Shaping a nanobody against a Holliday junction resolvase

Target, a Holliday junction resolvase from Veillonella: MIKIKLDLEYPSLNEYIQAERSNRYKGAKLKKDYTEATQLMVARYRGAVKSKADIHFEWHTSRRVDPDNLDFARKFILDGLVRAGVLIDDNQAYIGRLSSEVVKDKQGYVIVMIKEQGYDVK

Starting nanobody: QVQLVESGGGLVQPGGSLRLSCAASGFTFSDYGMNWYRQVPGQGLEWVTSILSSGITGYADSVKGRFTVSRDNPKSTVSLQMNSLKPEDTGVYYCMALGVDVPGEEHWGQGTQVTVSS

Predicted starting complex, target first:
Amino acid sequence: MIKIKLDLEYPSLNEYIQAERSNRYKGAKLKKDYTEATQLMVARYRGAVKSKADIHFEWHTSRRVDPDNLDFARKFILDGLVRAGVLIDDNQAYIGRLSSEVVKDKQGYVIVMIKEQGYDVK
Amino acid sequence: QVQLVESGGGLVQPGGSLRLSCAASGFTFSDYGMNWYRQVPGQGLEWVTSILSSGITGYADSVKGRFTVSRDNPKSTVSLQMNSLKPEDTGVYYCMALGVDVPGEEHWGQGTQVTVSS
């Protein structure tokens, strides 16, 4: 199992929608920037995941945010993991169960836990 | 040939400051995101900070408010200003370049030693 801490406050769905509604360029830039930031932060894990994996997102935030608002940002993280070569791809062949939880914390970050399905201890 | 060369490491007392520099050559620097990583004794590589090709910055919680990353695209350099240094900041600091539009293209420097000791 791989455990990655991303010291970044990802945008909520509402922030993304607001950017995209102001103009399409702002939405595309937000996606590009957060995908690049993720890619940079996870680069050392290149090649670490070689088969279908379950991925859990533990969102740490001081904000009162609905979980589905944060689940939108999973796309930026998955895209970043693929671009960095940590995951081979983000389709059904390589992504199993996706899960999330929100943990109240004065600091904003996310812990990404990746477990390849072939590593079941039972 | 891509080359990244870190400099500015050394021995400093707790509470002191150092400025690291990374000189890049052999690629279009403005197209690359830049990282600082550190190898802490007895631990693996730790992400310290990133500066995106756009100039947007991010910091690990352990260094926020103490470290500042910057880039000078005309000079093809990235710098890391480290203030209020602590013994736990001791390690080998690496700069790393990552192509924004070329998945999996990454380049690493040889590292520079930072030692914070009283």

The site lay mainly on a helical face of the target, including D33, E36, A37, Q39, L40 and M41, with loop residues such as D7 and R44 nearby. The nanobody met it with all three CDRs and part of its framework. Numbering is sequential along each chain rather than by an antibody scheme. All structures and effects described here are predictions from a structural model, plausible but unverified by experiment.

Round 1 tested I51W in the binder's CDR2, where isoleucine only grazed target L40. The variant complex was predicted to hold far less tightly than the starting one. No reliable pose emerged, perhaps because tryptophan was too bulky for the base of the loop.

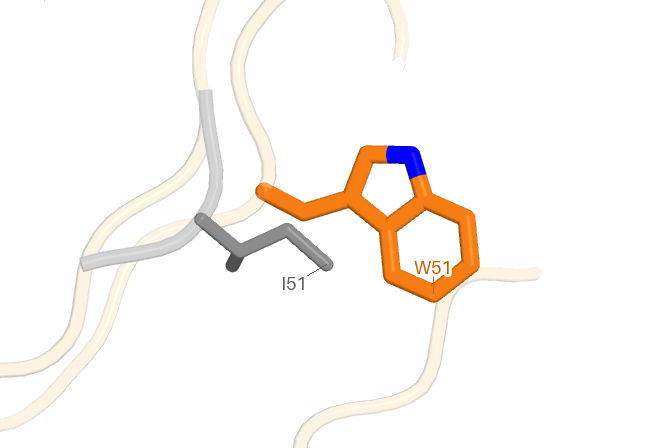
I51W, with no target residue near enough to draw; close-ups show old side chains in gray, new ones in orange and target residues in blue. Dashes in these pictures mark polar contacts in a single prediction; a bond that most other predictions lack is treated as absent in the text.

Round 2 made G58S at a CDR2 position with no consistent target contact. Carrying it, the binder was expected to attach more firmly, and this design became the current lead. Serine made no consistent contact either, so the contacts left the gain unexplained.

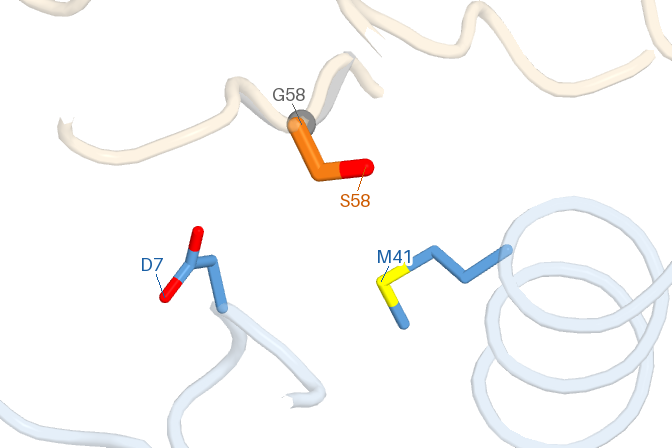
G58S with target D7 and M41.

Round 3 brought L98V to CDR3, where leucine rested against target Q39 and L40. The computed effect on binding was positive, and the substitution was kept. Valine preserved that packing and binder M96 reached target A43, although binder Y37 and L52 lost contacts with L40. The shorter side chain may have let the surfaces settle together.

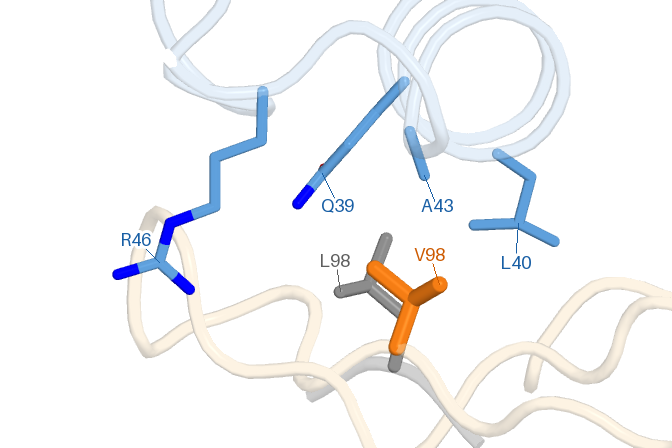
L98V with target Q39, L40, A43 and R46.

Round 4 combined G99S/E106P in CDR3. The glycine had skimmed target Q39, and the glutamate A43 and R46. The modelled complex was tighter than with the current lead, so both were carried forward. The backbone of S99 hydrogen-bonded to Q39, while P106 stayed marginal. Binder E105 gained a salt bridge to R46 as binder P103 and G104 left target R83. The pair may have favored a better loop shape, but neither could be credited alone.

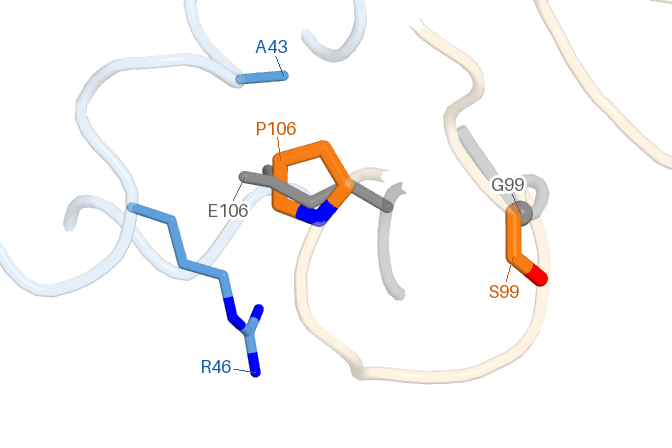
G99S/E106P with target A43 and R46.

Round 5 tried L52D in CDR2, where leucine lay across target D33, E36, A37 and L40. The complex was predicted to be far weaker than with the current lead. The variant had no dependable pose. Aspartate probably both removed hydrophobic packing and set a negative charge beside the acidic D33 and E36.

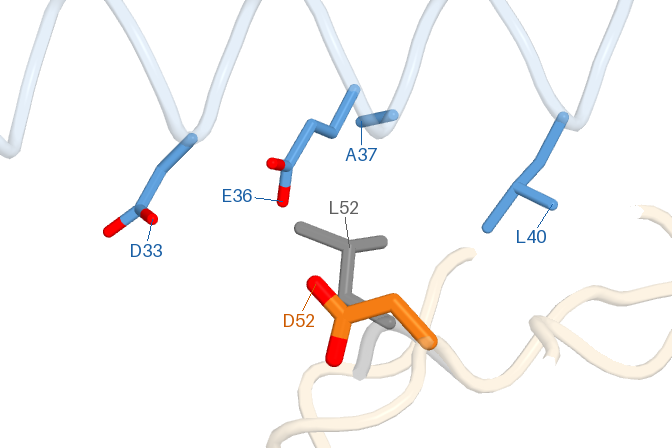
L52D with target D33, E36, A37 and L40.

Round 6 introduced S53T in CDR2, where serine hydrogen-bonded to target E36 through both backbone and side chain. With threonine, the binder was expected to hold on more firmly, making this the current lead. Those bonds survived, packing against E36 was added, and the backbone of binder V100 bonded to target Q39. The extra methyl group likely improved the fit without sacrificing the hydroxyl.

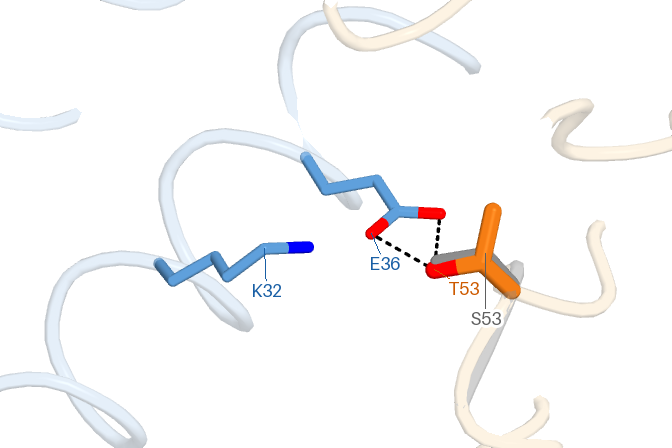
S53T with target K32 and E36.

Round 7 examined P106I, replacing a proline that only brushed target A43 and R46. The predicted effect was neutral, and proline stayed. Isoleucine packed against R46, and binder P103 and G104 returned to target R83. However, contacts from binder V98 to A43, V100 to Q39 and D101 to R83 disappeared, suggesting an even trade.

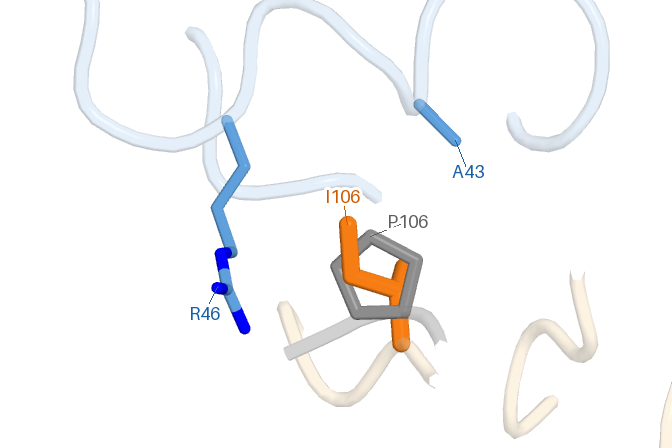
P106I with target A43 and R46.

Round 8 tested Y59L in CDR2, where tyrosine scarcely reached target D7. The resulting complex was likely no different in strength from the current lead's, which was retained. Leucine was just as peripheral, so the ring apparently contributed little to the interface.

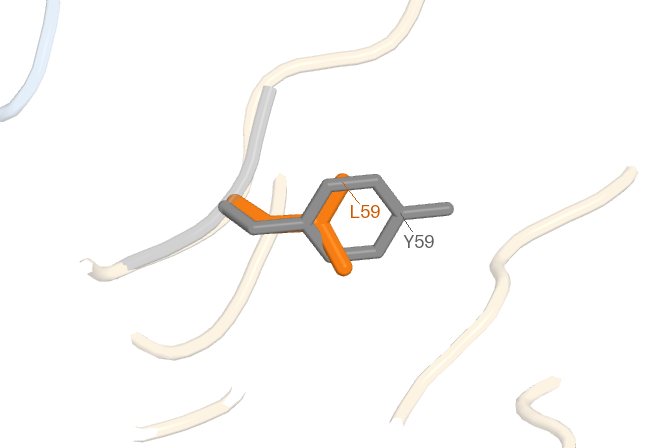
Y59L, with no target residue close enough to draw.

Round 9 made E105D, shortening the CDR3 side chain that formed a salt bridge with target R46. The variant was computed to bind about as tightly as the current lead and was not adopted. Aspartate kept the bridge, presumably because the flexible arginine could meet either length.

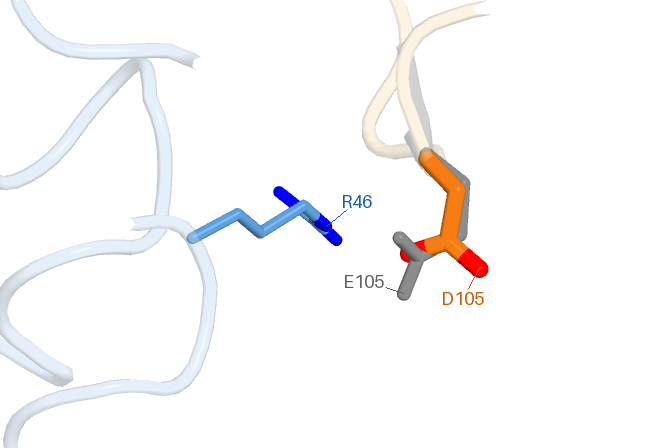
E105D with target R46.

Round 10 tried P106N, again at the proline on the edge of target A43 and R46. The binder was expected to attach with about equal firmness, so the lead stood. Asparagine bonded to the A43 backbone and packed against R46, and binder P103 and G104 regained R83. Contacts from binder M96 to R44, V100 to Q39 and D101 to R83 were lost. As with isoleucine, gains and losses seemed to cancel.

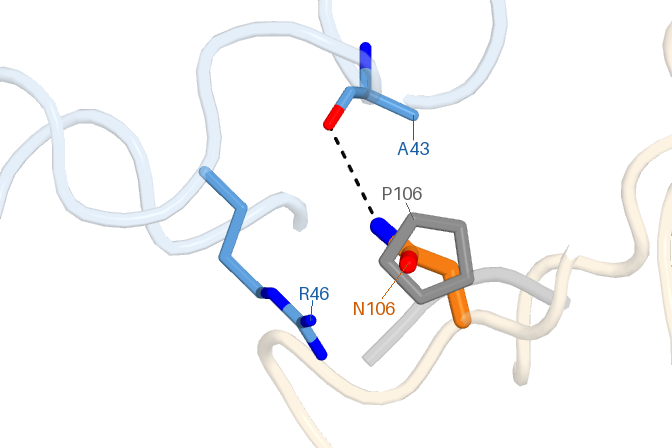
P106N with target A43 and R46.

Round 11 paired N35D/E105F. Binder N35, in CDR1, packed against target L40 and hydrogen-bonded to its backbone, while E105 bridged to R46. The modelled effect on binding was strongly negative, and the pair was dropped. No credible pose was found. Aspartate cannot donate a side-chain hydrogen bond to a backbone carbonyl, and phenylalanine cannot form a salt bridge, so either could have been responsible.

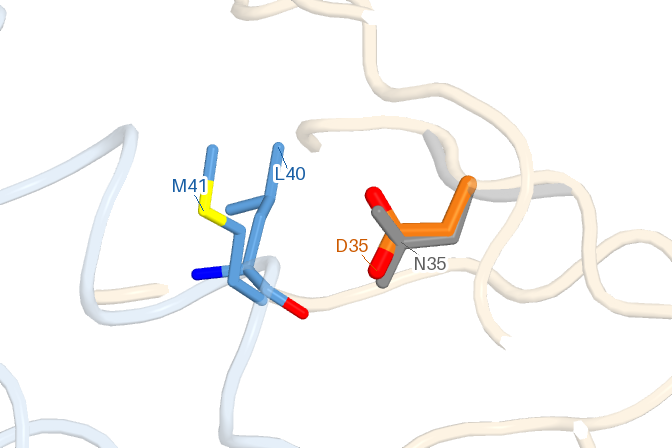
N35D, with the variant laid onto the earlier design's pose, beside target L40 and M41.

Round 12 brought V100I to CDR3, where valine touched target E36 and bonded through its backbone to Q39 and R83. The predicted complex was about as tight as with the current lead, so valine remained. Isoleucine kept these contacts and also reached L40. The backbone bonds, available to either residue, may have mattered more than the extra carbon.

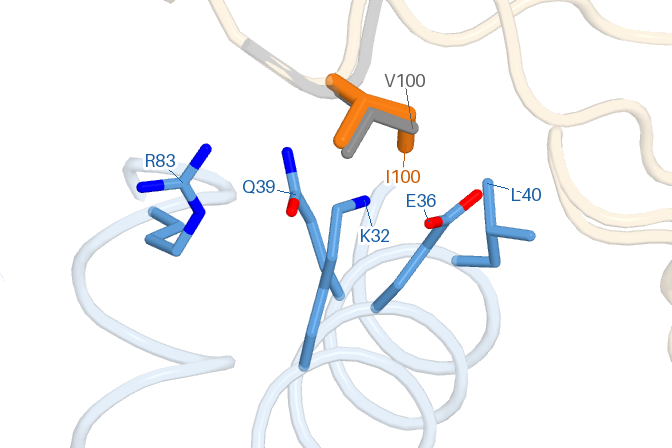
V100I with target K32, E36, Q39, L40 and R83.

Round 13 combined S54W/S99H. Binder S54, in CDR2, lay at the fringe of target K29 and D33, and the S99 backbone bonded to Q39. The variant was predicted to bind far less tightly than the current lead and was set aside. Histidine kept the backbone bond and tryptophan packed against K32 and D33. But binder T53 lost its hold on target E36, and binder D101 came near that like charge. Tryptophan may have displaced its neighbor, though it was not tested alone.

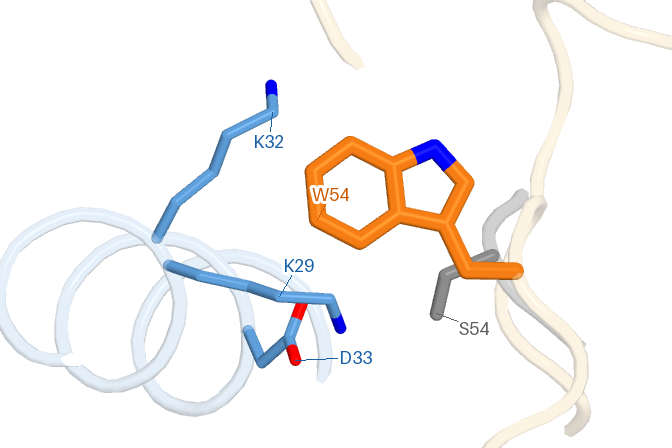
S54W with target K29, K32 and D33.

Round 14 tested G33L in CDR1, where glycine lightly touched target E36 and L40. The binder was expected to attach much less firmly, so glycine stayed. Leucine found no stable contact and the pose shifted, costing binder L45 its packing on R44, L52 its packing on A37 and T53 its backbone bond to E36. There was probably no room for so large a side chain.

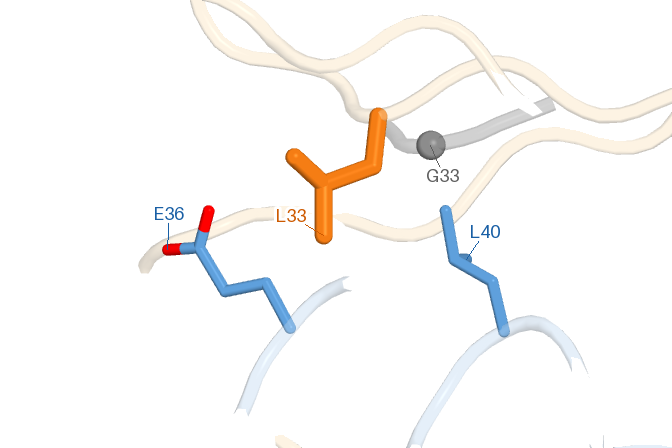
G33L with target E36 and L40.

Round 15 paired S58M/V98S. Binder S58 barely reached target M41, while V98 sat against Q39, L40 and A43. The computed effect was negative, and neither was kept. Methionine packed against target L8 and A37, serine hydrogen-bonded to Q39, and binder Y37 regained its bond to the L40 backbone. Yet the packing by V98 and binder M96 vanished, along with the V100 bond to Q39. Losing that nonpolar patch was a plausible cause, although the substitutions were not separated.

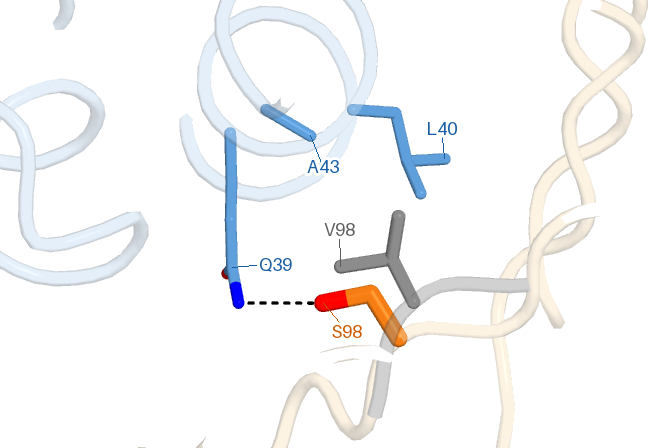
V98S with target Q39, L40 and A43.

Round 16 made I56H in CDR2, where isoleucine leaned on target D33. The modelled complex was about as tight as the current lead's, which was left unchanged. Histidine made no lasting contact, suggesting that this packing was dispensable.

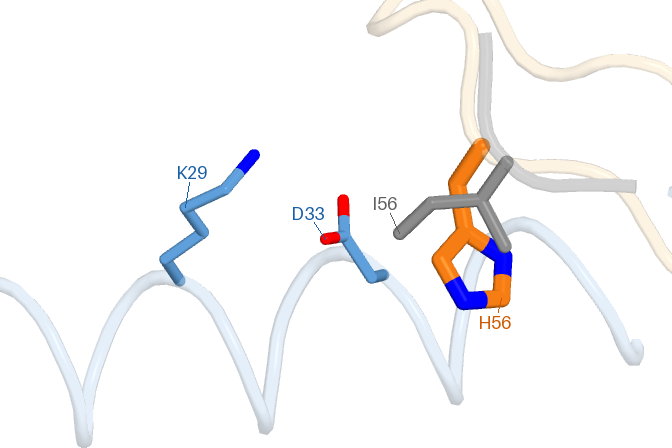
I56H with target K29 and D33.

Round 17 tried S54Y/I56H, changing the serine near target K29 and D33 and the isoleucine resting on D33. The variant was predicted to bind less tightly than the current lead and was not adopted. Both new residues hydrogen-bonded to D33, with tyrosine packing on K32 and histidine on D33. However, binder T53 lost its hydrogen bonds to E36, and L52 left A37. Since I56H alone had been neutral, suspicion fell on tyrosine, which like tryptophan may have pried the loop away.

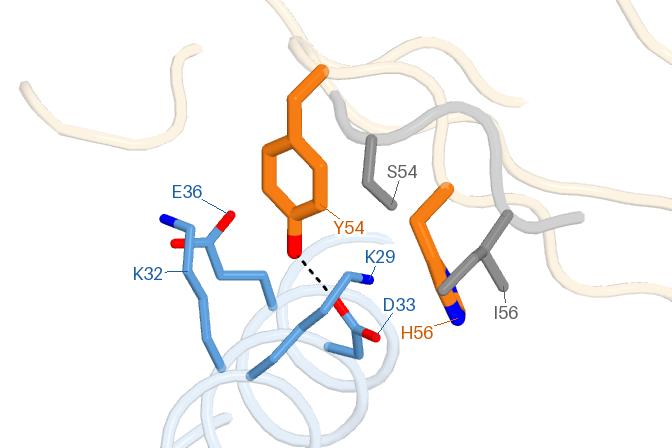
S54Y/I56H with target K29, K32, D33 and E36.

Round 18 examined S58R, replacing the serine that just reached target M41. The binder was expected to attach about as firmly as before, and serine stayed. Arginine packed against target L8, an outlying contact that apparently added little.

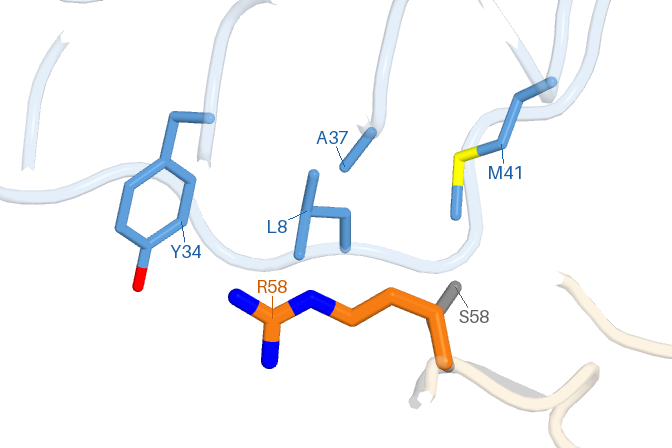
S58R with target L8, Y34, A37 and M41.

The best design overall came from round 6 and carried S53T/G58S/L98V/G99S/E106P. It had a confidently modelled interface and was predicted to bind far better than the starting nanobody.

Final sequence: QVQLVESGGGLVQPGGSLRLSCAASGFTFSDYGMNWYRQVPGQGLEWVTSILTSGITSYADSVKGRFTVSRDNPKSTVSLQMNSLKPEDTGVYYCMAVSVDVPGEPHWGQGTQVTVSS

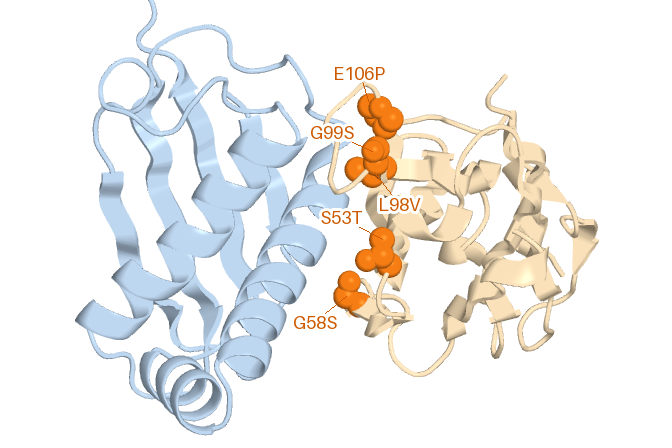
The whole final complex, with the target pale blue, the binder pale orange and side chains that differ from the start as orange spheres.

The predictions favored close nonpolar packing around target L40, with leucine at binder position 52 and the compact valine at 98. Target E36 was best served by threonine at 53, which supplied both hydrogen bonds and packing. The favored design also kept binder N35 bonded to the L40 backbone, the backbone of S99 and V100 bonded to Q39, and acidic side chains at 101 and 105 facing R83 and R46. Either glutamate or aspartate sufficed at 105. Its framework residues Y37, L45, W47 and W108 covered target M41 and R44. Serine was preferred to glycine at 58, while positions 56, 59, 100 and 106 tolerated the single substitutions tried.

The predictions argued against a negative charge at binder position 52 and against added bulk at 33 or 51. Less certainly, because these came in pairs, they disfavored large rings at 54, a polar residue at 98, and giving up N35 and E105 together. New contacts at the rim brought no predicted benefit when the hold on target E36 or L40 was lost.